Swapping residues in a nanobody against the DjlA N-terminal domain

The target is a co-chaperone DjlA N-terminal domain-containing protein from Pseudomonadota: MLARRELDAQEALVCTMVLVAAADGRMSDREIGVMSGLVQTLPVFHTFSSEQLQSATGMAAELLGQEDGLAQAARLIRAALGDRLRETAYALACEVIAADHAVGQTALQMLDFVRTELHLDPLVAAALERGVRARYQTA

The starting nanobody binder, numbered sequentially along its chain: QVQLVESGGGLVQSGDSLRLSCTASGRTSSIIVMGWYRQAPGKRRELVADIGIGGRTNYADSVKGRFTISRDNTKDTVYLQMNSLKPEDTAVYYCNAKVFLDPPDYWGKGTQVTVSS

Modelled complex:
Amino acid sequence: MLARRELDAQEALVCTMVLVAAADGRMSDREIGVMSGLVQTLPVFHTFSSEQLQSATGMAAELLGQEDGLAQAARLIRAALGDRLRETAYALACEVIAADHAVGQTALQMLDFVRTELHLDPLVAAALERGVRARYQTA
Amino acid sequence: QVQLVESGGGLVQSGDSLRLSCTASGRTSSIIVMGWYRQAPGKRRELVADIGIGGRTNYADSVKGRFTISRDNTKDTVYLQMNSLKPEDTAVYYCNAKVFLDPPDYWGKGTQVTVSS
């Protein structure tokens, strides 16, 4: 487990969401609910069970708790995702943040870290941010 | 787990420039945000500027255009370049770090900046 050398794409997407959800040390019930809902509804998670989500989340938390965990996670996620799924990963990270009522600076800076480590085009990243934010407007 | 040491404070005249630095040591690879807060006597501690692990910067409205935060990734050091200083910038300036999975922020001991008229 601790010597894990690669992730599959679904695990990498979960790990990306955990990065932003756990940035301040704890995942909120709201963030957990958003992650669960995304896994249950999105095509990229077809055949991905709730047991696999729990396992992938635990693996991500363990990896990120290691001394060099942020750098290792970035490397593993980058290796697991092609360009199209890197956009998906960023969109999912945006969803997790957008659903949180009180977004902190740590989560926003972690989102920026995800963007830079996935080598996303800034225009694409901005478009994804705006698209997700539009879904959560209330007036 | 992380230690922060500030330097560069001092007494300057209105209109002068000053550069603060903060060096982090310890488990610095988990630092997500580093930055500067300030506290004047009788006032609340307020954010001045911060910079994230990915390079995104934020500034308080009162310092935009005058202050610049930057980071030297090879040394785990952040700098605050303070130009066009005003007497109202007088405060103790504290280095701050937010660390992944470690919710209490880390703080330096602070460095005094005094701007005379």

All structures and binding effects here are computed; none has been measured.

Trial 1. The binder's S29, in CDR1, hydrogen-bonds to the backbone of target E67. Is S29R predicted to enhance binding?

Result: Yes, and it becomes the running best. R29 rests against target E67 and D68, where its positive charge probably suits the acidic pair.

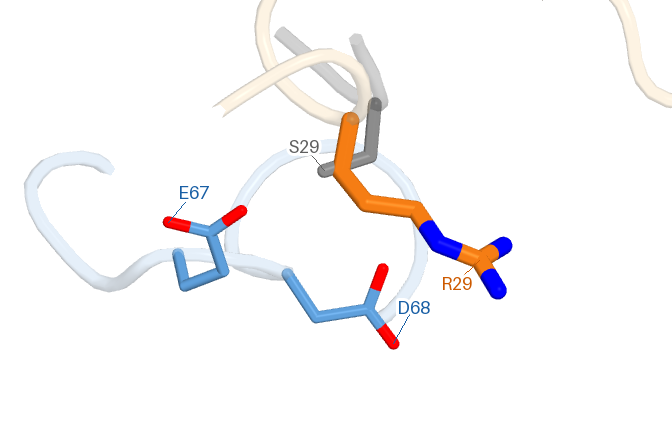
S29R beside target E67 and D68, with the old side chain gray, the new one orange and target residues blue. Throughout, dashed lines are the polar contacts of just the one model drawn; only those that persist from model to model count as bonds in the text.

Trial 2. G54, in CDR2, only grazes target D112, F113 and T116. Is predicted binding preserved with G54N?

Result: No, it is reduced. N54 hydrogen-bonds to the D112 backbone and leans on F113 and T116. These gains do not explain the loss; asparagine may be too bulky this close to the helix.

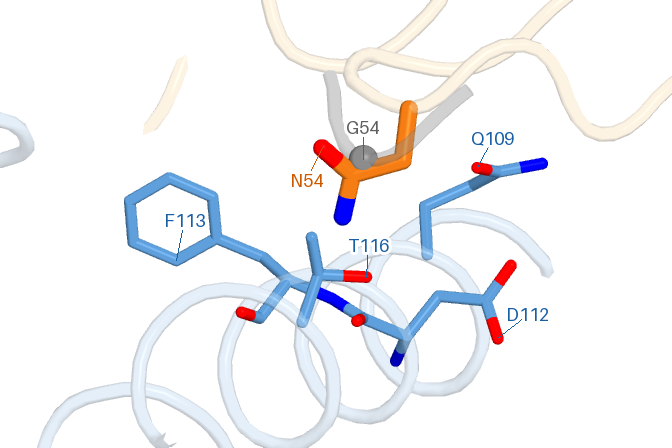
G54N with target Q109, D112, F113 and T116.

Trial 3. P103, in CDR3, brushes target D24 and G25. Does P103K weaken or strengthen the modelled grip?

Result: Neither, so proline stays. K103 lies against D24 without forming a salt bridge, and mere proximity to the acid seems to add little.

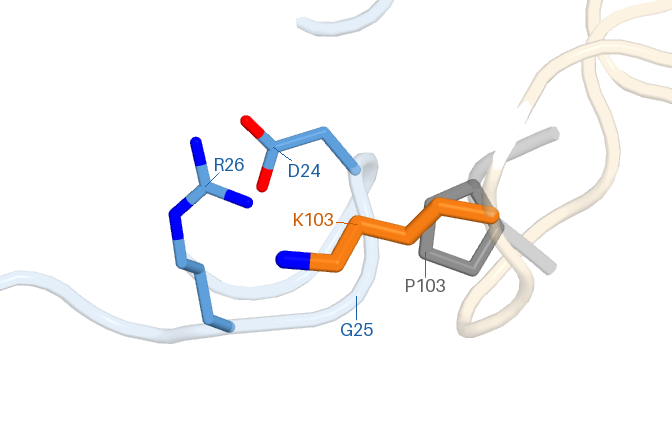
P103K with target D24, G25 and R26.

Trial 4. S30, in CDR1, hydrogen-bonds to the backbone of target E67. Is S30D predicted to strengthen or weaken binding?

Result: To weaken it greatly, leaving no reliable placement on the target. Aspartate is probably repelled by E67 and D68.

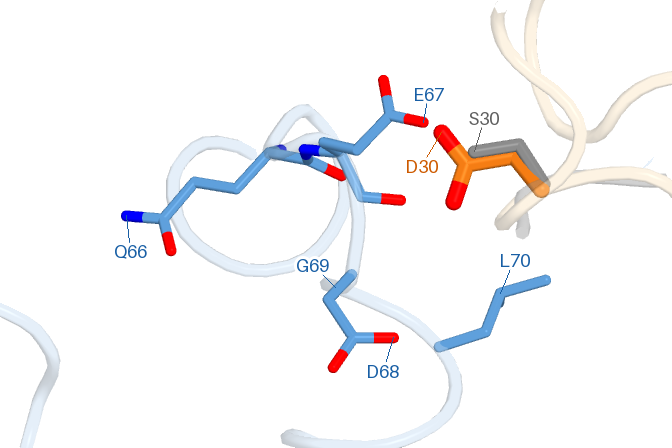
S30D laid onto the earlier pose, with target residues Q66 to L70.

Trial 5. R29 rests against target E67 and D68. Does R29F make the binder less effective in the predictions?

Result: Yes, far less, and its position becomes uncertain. Phenylalanine offers neither the charge of arginine nor the hydroxyl of serine, which suggests this acidic patch needs a polar partner.

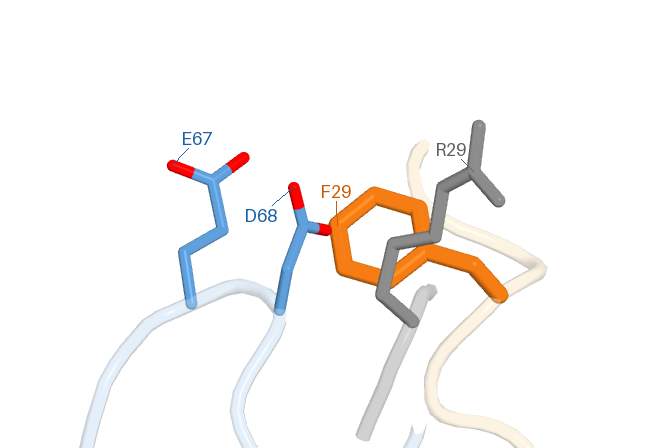
R29F with target E67 and D68.

Trial 6. R56, in CDR2, makes a backbone hydrogen bond to target Q109 and contacts D112. F100, in CDR3, nestles among target A22, A23, L64, L70 and M110. Do R56F and F100L together enhance computed binding?

Result: No, they reduce it sharply, and no dependable complex emerges. Losing a positive charge near D112 or underfilling the hydrophobic pocket could each be responsible.

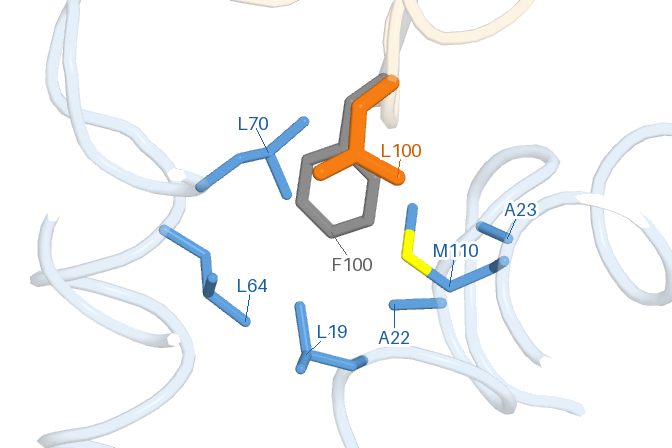
F100L laid onto the earlier pose, with target L19, A22, A23, L64, L70 and M110.

Trial 7. In CDR1, R27 hydrogen-bonds to the backbone of target G65 and touches E67, while V33 sits against target Q109. Is predicted binding preserved with R27H and V33Q?

Result: No, it falls a long way, and the docking is unreliable. Histidine lacks arginine's reach and steady charge, and glutamine may crowd Q109, but the two effects cannot be separated.

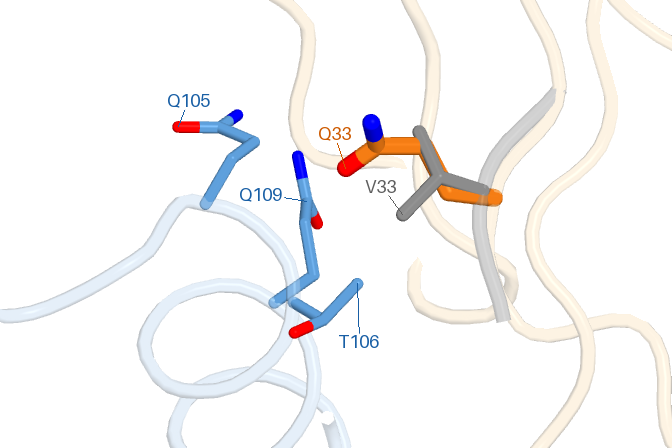
V33Q laid onto the earlier pose, with target Q105, T106 and Q109.

Trial 8. T28, in CDR1, has no lasting contact with the target. Does T28R weaken or strengthen the modelled grip?

Result: It strengthens it, giving a new running best. R28 only skims target E67, but R29 gains a hydrogen bond to the G65 backbone and S30 meets L70. Meanwhile R27 leaves E67, and binder L101 leaves target G25. Extra positive charge may help CDR1 settle against the acidic patch.

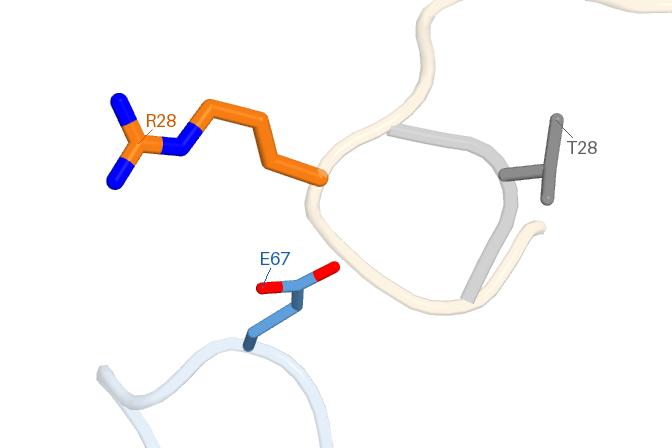
T28R near target E67, with the old binder laid onto the new pose.

Trial 9. F100 is held among target A23, L64, L70 and M110. Is F100W predicted to strengthen or weaken binding?

Result: To weaken it greatly. W100 reaches L19 and A22 and hydrogen-bonds to the L64 backbone, but loses L70. Binder L101 gives up L64 and its backbone hydrogen bond with A23. The larger ring probably displaces CDR3, a cost not repaid by L101 regaining G25 or by a backbone hydrogen bond from binder G52 to Q109.

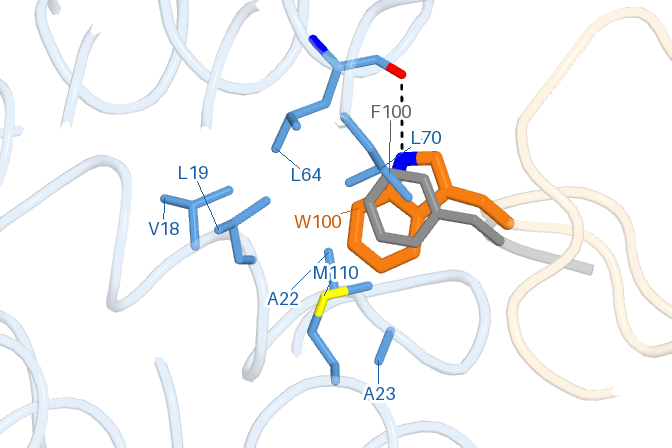
F100W with target V18, L19, A22, A23, L64, L70 and M110.

Trial 10. F100 still occupies the pocket of target A23, L64, L70 and M110. Does F100R make the binder less effective in the predictions?

Result: Yes, far less, with no trustworthy arrangement of the two proteins. Burying a charge among nonpolar side chains is likely too costly.

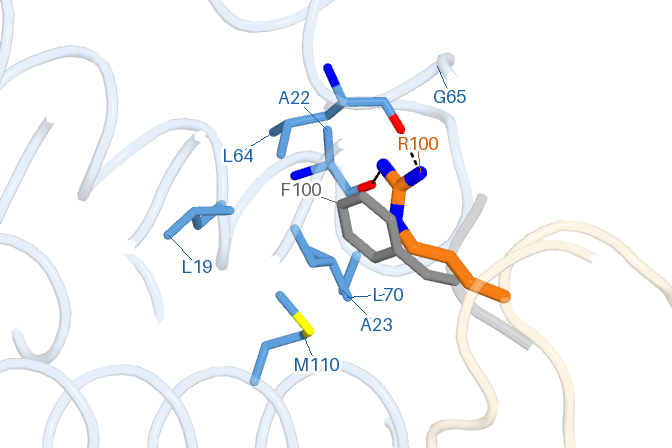
F100R with target L19, A22, A23, L64, G65, L70 and M110.

Trial 11. G54 is in faint contact with target D112 and T116. Is G54S predicted to enhance binding?

Result: Yes, and it joins the running best. S54 fits against both residues. Serine seems to fill a small gap that glycine leaves open and asparagine overfills.

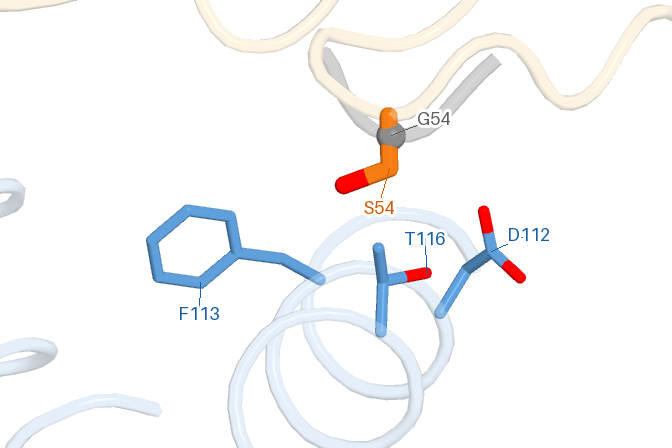
G54S with target D112, F113 and T116.

Trial 12. L101, in CDR3, lies against target A22, A23 and L64, and its backbone hydrogen-bonds to that of A23. Is computed binding preserved with L101G?

Result: Yes, it is essentially unchanged, so leucine stays. G101 keeps the hydrogen bond, F100 picks up target L19 and A22, and P103 loses D24. The backbone appears to matter more here than the side chain.

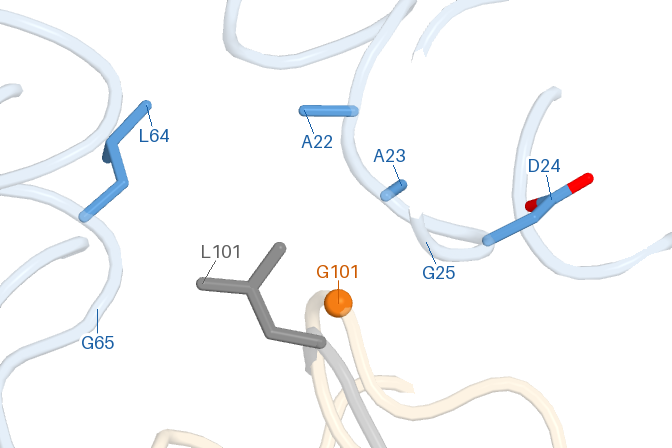
L101G with target A22 to G25, L64 and G65.

Trial 13. F100 contacts target A23, L64, L70 and M110, while D102, also in CDR3, has no stable partner on the target. Do F100Y and D102V together weaken or strengthen the modelled grip?

Result: They strengthen it, and both enter the running best. Y100 keeps the ring's contacts and adds a hydrogen bond to the backbone of target L19. V102 lightly touches A23 and D24, R56 settles against Q109, and L101 regains G25. The new hydroxyl may help, as may removing an acid near D24; neither swap is tested alone.

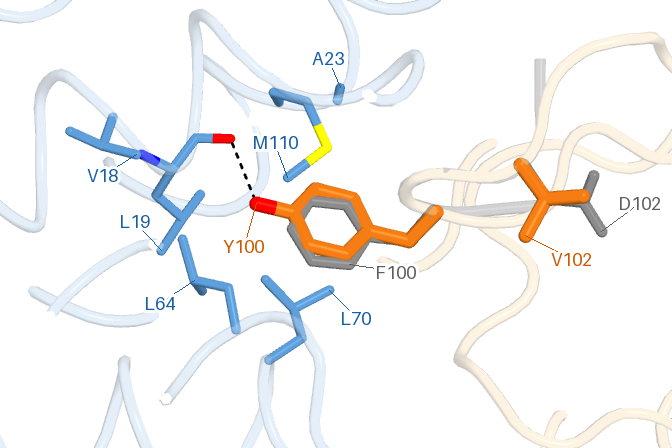
F100Y and D102V, with target V18, L19, A23, L64, L70 and M110.

Trial 14. G52, in CDR2, just reaches target Q109. Is G52T predicted to strengthen or weaken binding?

Result: To weaken it greatly. T52 grazes Q109 and D112, and binder R56 loses both its backbone hydrogen bond and its packing with Q109. R56 gains a salt bridge to D112, S54 trades packing for a hydrogen bond there, and R29 meets G65, but these do not compensate. The added side chain probably shifts CDR2 on the helix.

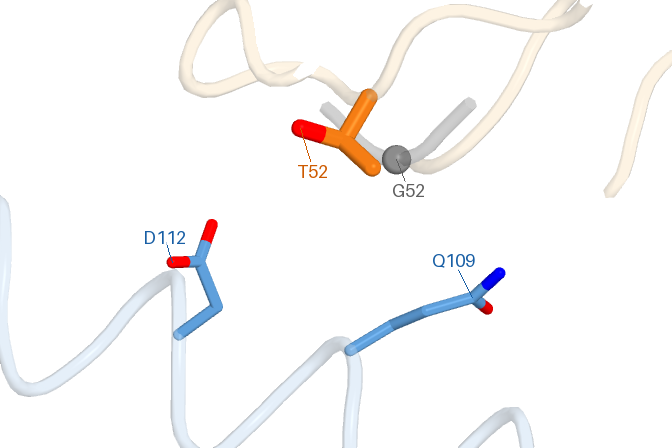
G52T with target Q109 and D112.

Trial 15. G52 again starts in slight contact with target Q109. Does G52L make the binder less effective in the predictions?

Result: Yes, far less. L52 presses against Q109 and D112, and the neighbors change much as before: S54 hydrogen-bonds to D112 and R56 lets go of Q109. Since polar and nonpolar replacements both fare badly, lack of room is the likely cause.

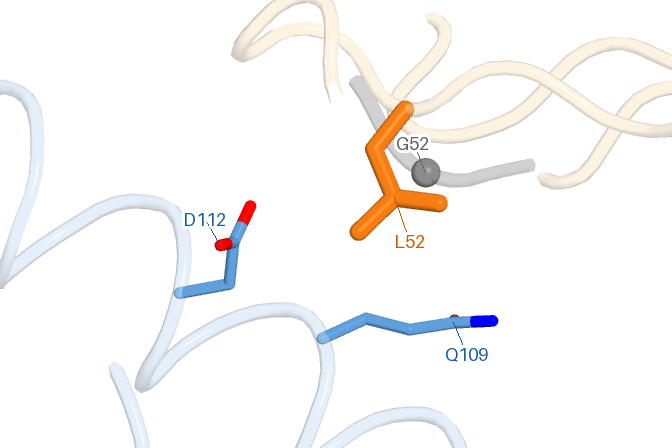
G52L with target Q109 and D112.

Trial 16. In CDR2, D50 brushes target Q105 and Q109, while R56 contacts Q109 and D112 and makes its backbone hydrogen bond to Q109. Do D50A and R56E together enhance computed binding?

Result: No, they reduce it sharply. A50 holds no steady contact, and E56 loses Q109 and puts a negative charge close to D112. Farther off, S30 gains target L70 and P103 loses D24. Repulsion is a plausible cause, though D50A may share the blame.

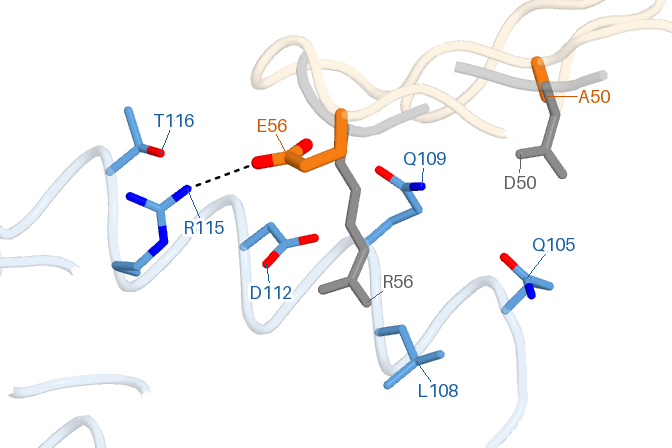
R56E and D50A, with target Q105, L108, Q109, D112, R115 and T116.

The best design overall comes from trial 13 and carries T28R, S29R, G54S, F100Y and D102V. It is predicted to bind far better than the start, with a confidently modelled interface: QVQLVESGGGLVQSGDSLRLSCTASGRRRSIIVMGWYRQAPGKRRELVADIGISGRTNYADSVKGRFTISRDNTKDTVYLQMNSLKPEDTAVYYCNAKVYLVPPDYWGKGTQVTVSS

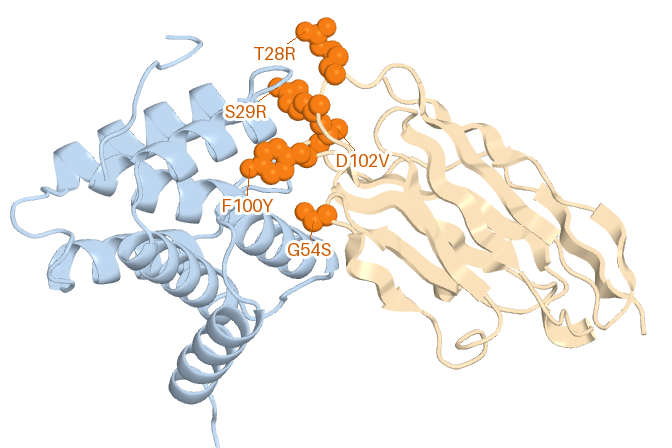
The final complex, with the target pale blue, the binder pale orange and the side chains that differ from the start as orange spheres.

The predictions favor a single aromatic ring at binder position 100, in the pocket of target A23, L64, L70 and M110, with tyrosine also able to hydrogen-bond to L19. Tryptophan and arginine are best avoided there. Position 101 seems to serve mainly through its backbone bond to A23, and 103 tolerates lysine.

Near target G65, E67 and D68, the predictions favor arginines at binder positions 28 and 29, and disfavor phenylalanine at 29 or aspartate at 30.

Along the target helix from Q105 to T116, they favor glycine at binder position 52 and a side chain as small as serine at 54. R56 is worth keeping beside Q109 and D112, although its replacements are tested only in pairs. Binder I32, V33 and I53 supply nonpolar contact with M110, Q109 and F113, and N58 hydrogen-bonds to Q105. Throughout, the predictions warn against placing acids beside the target's acids, and against bulk that gains contacts at the expense of existing backbone hydrogen bonds.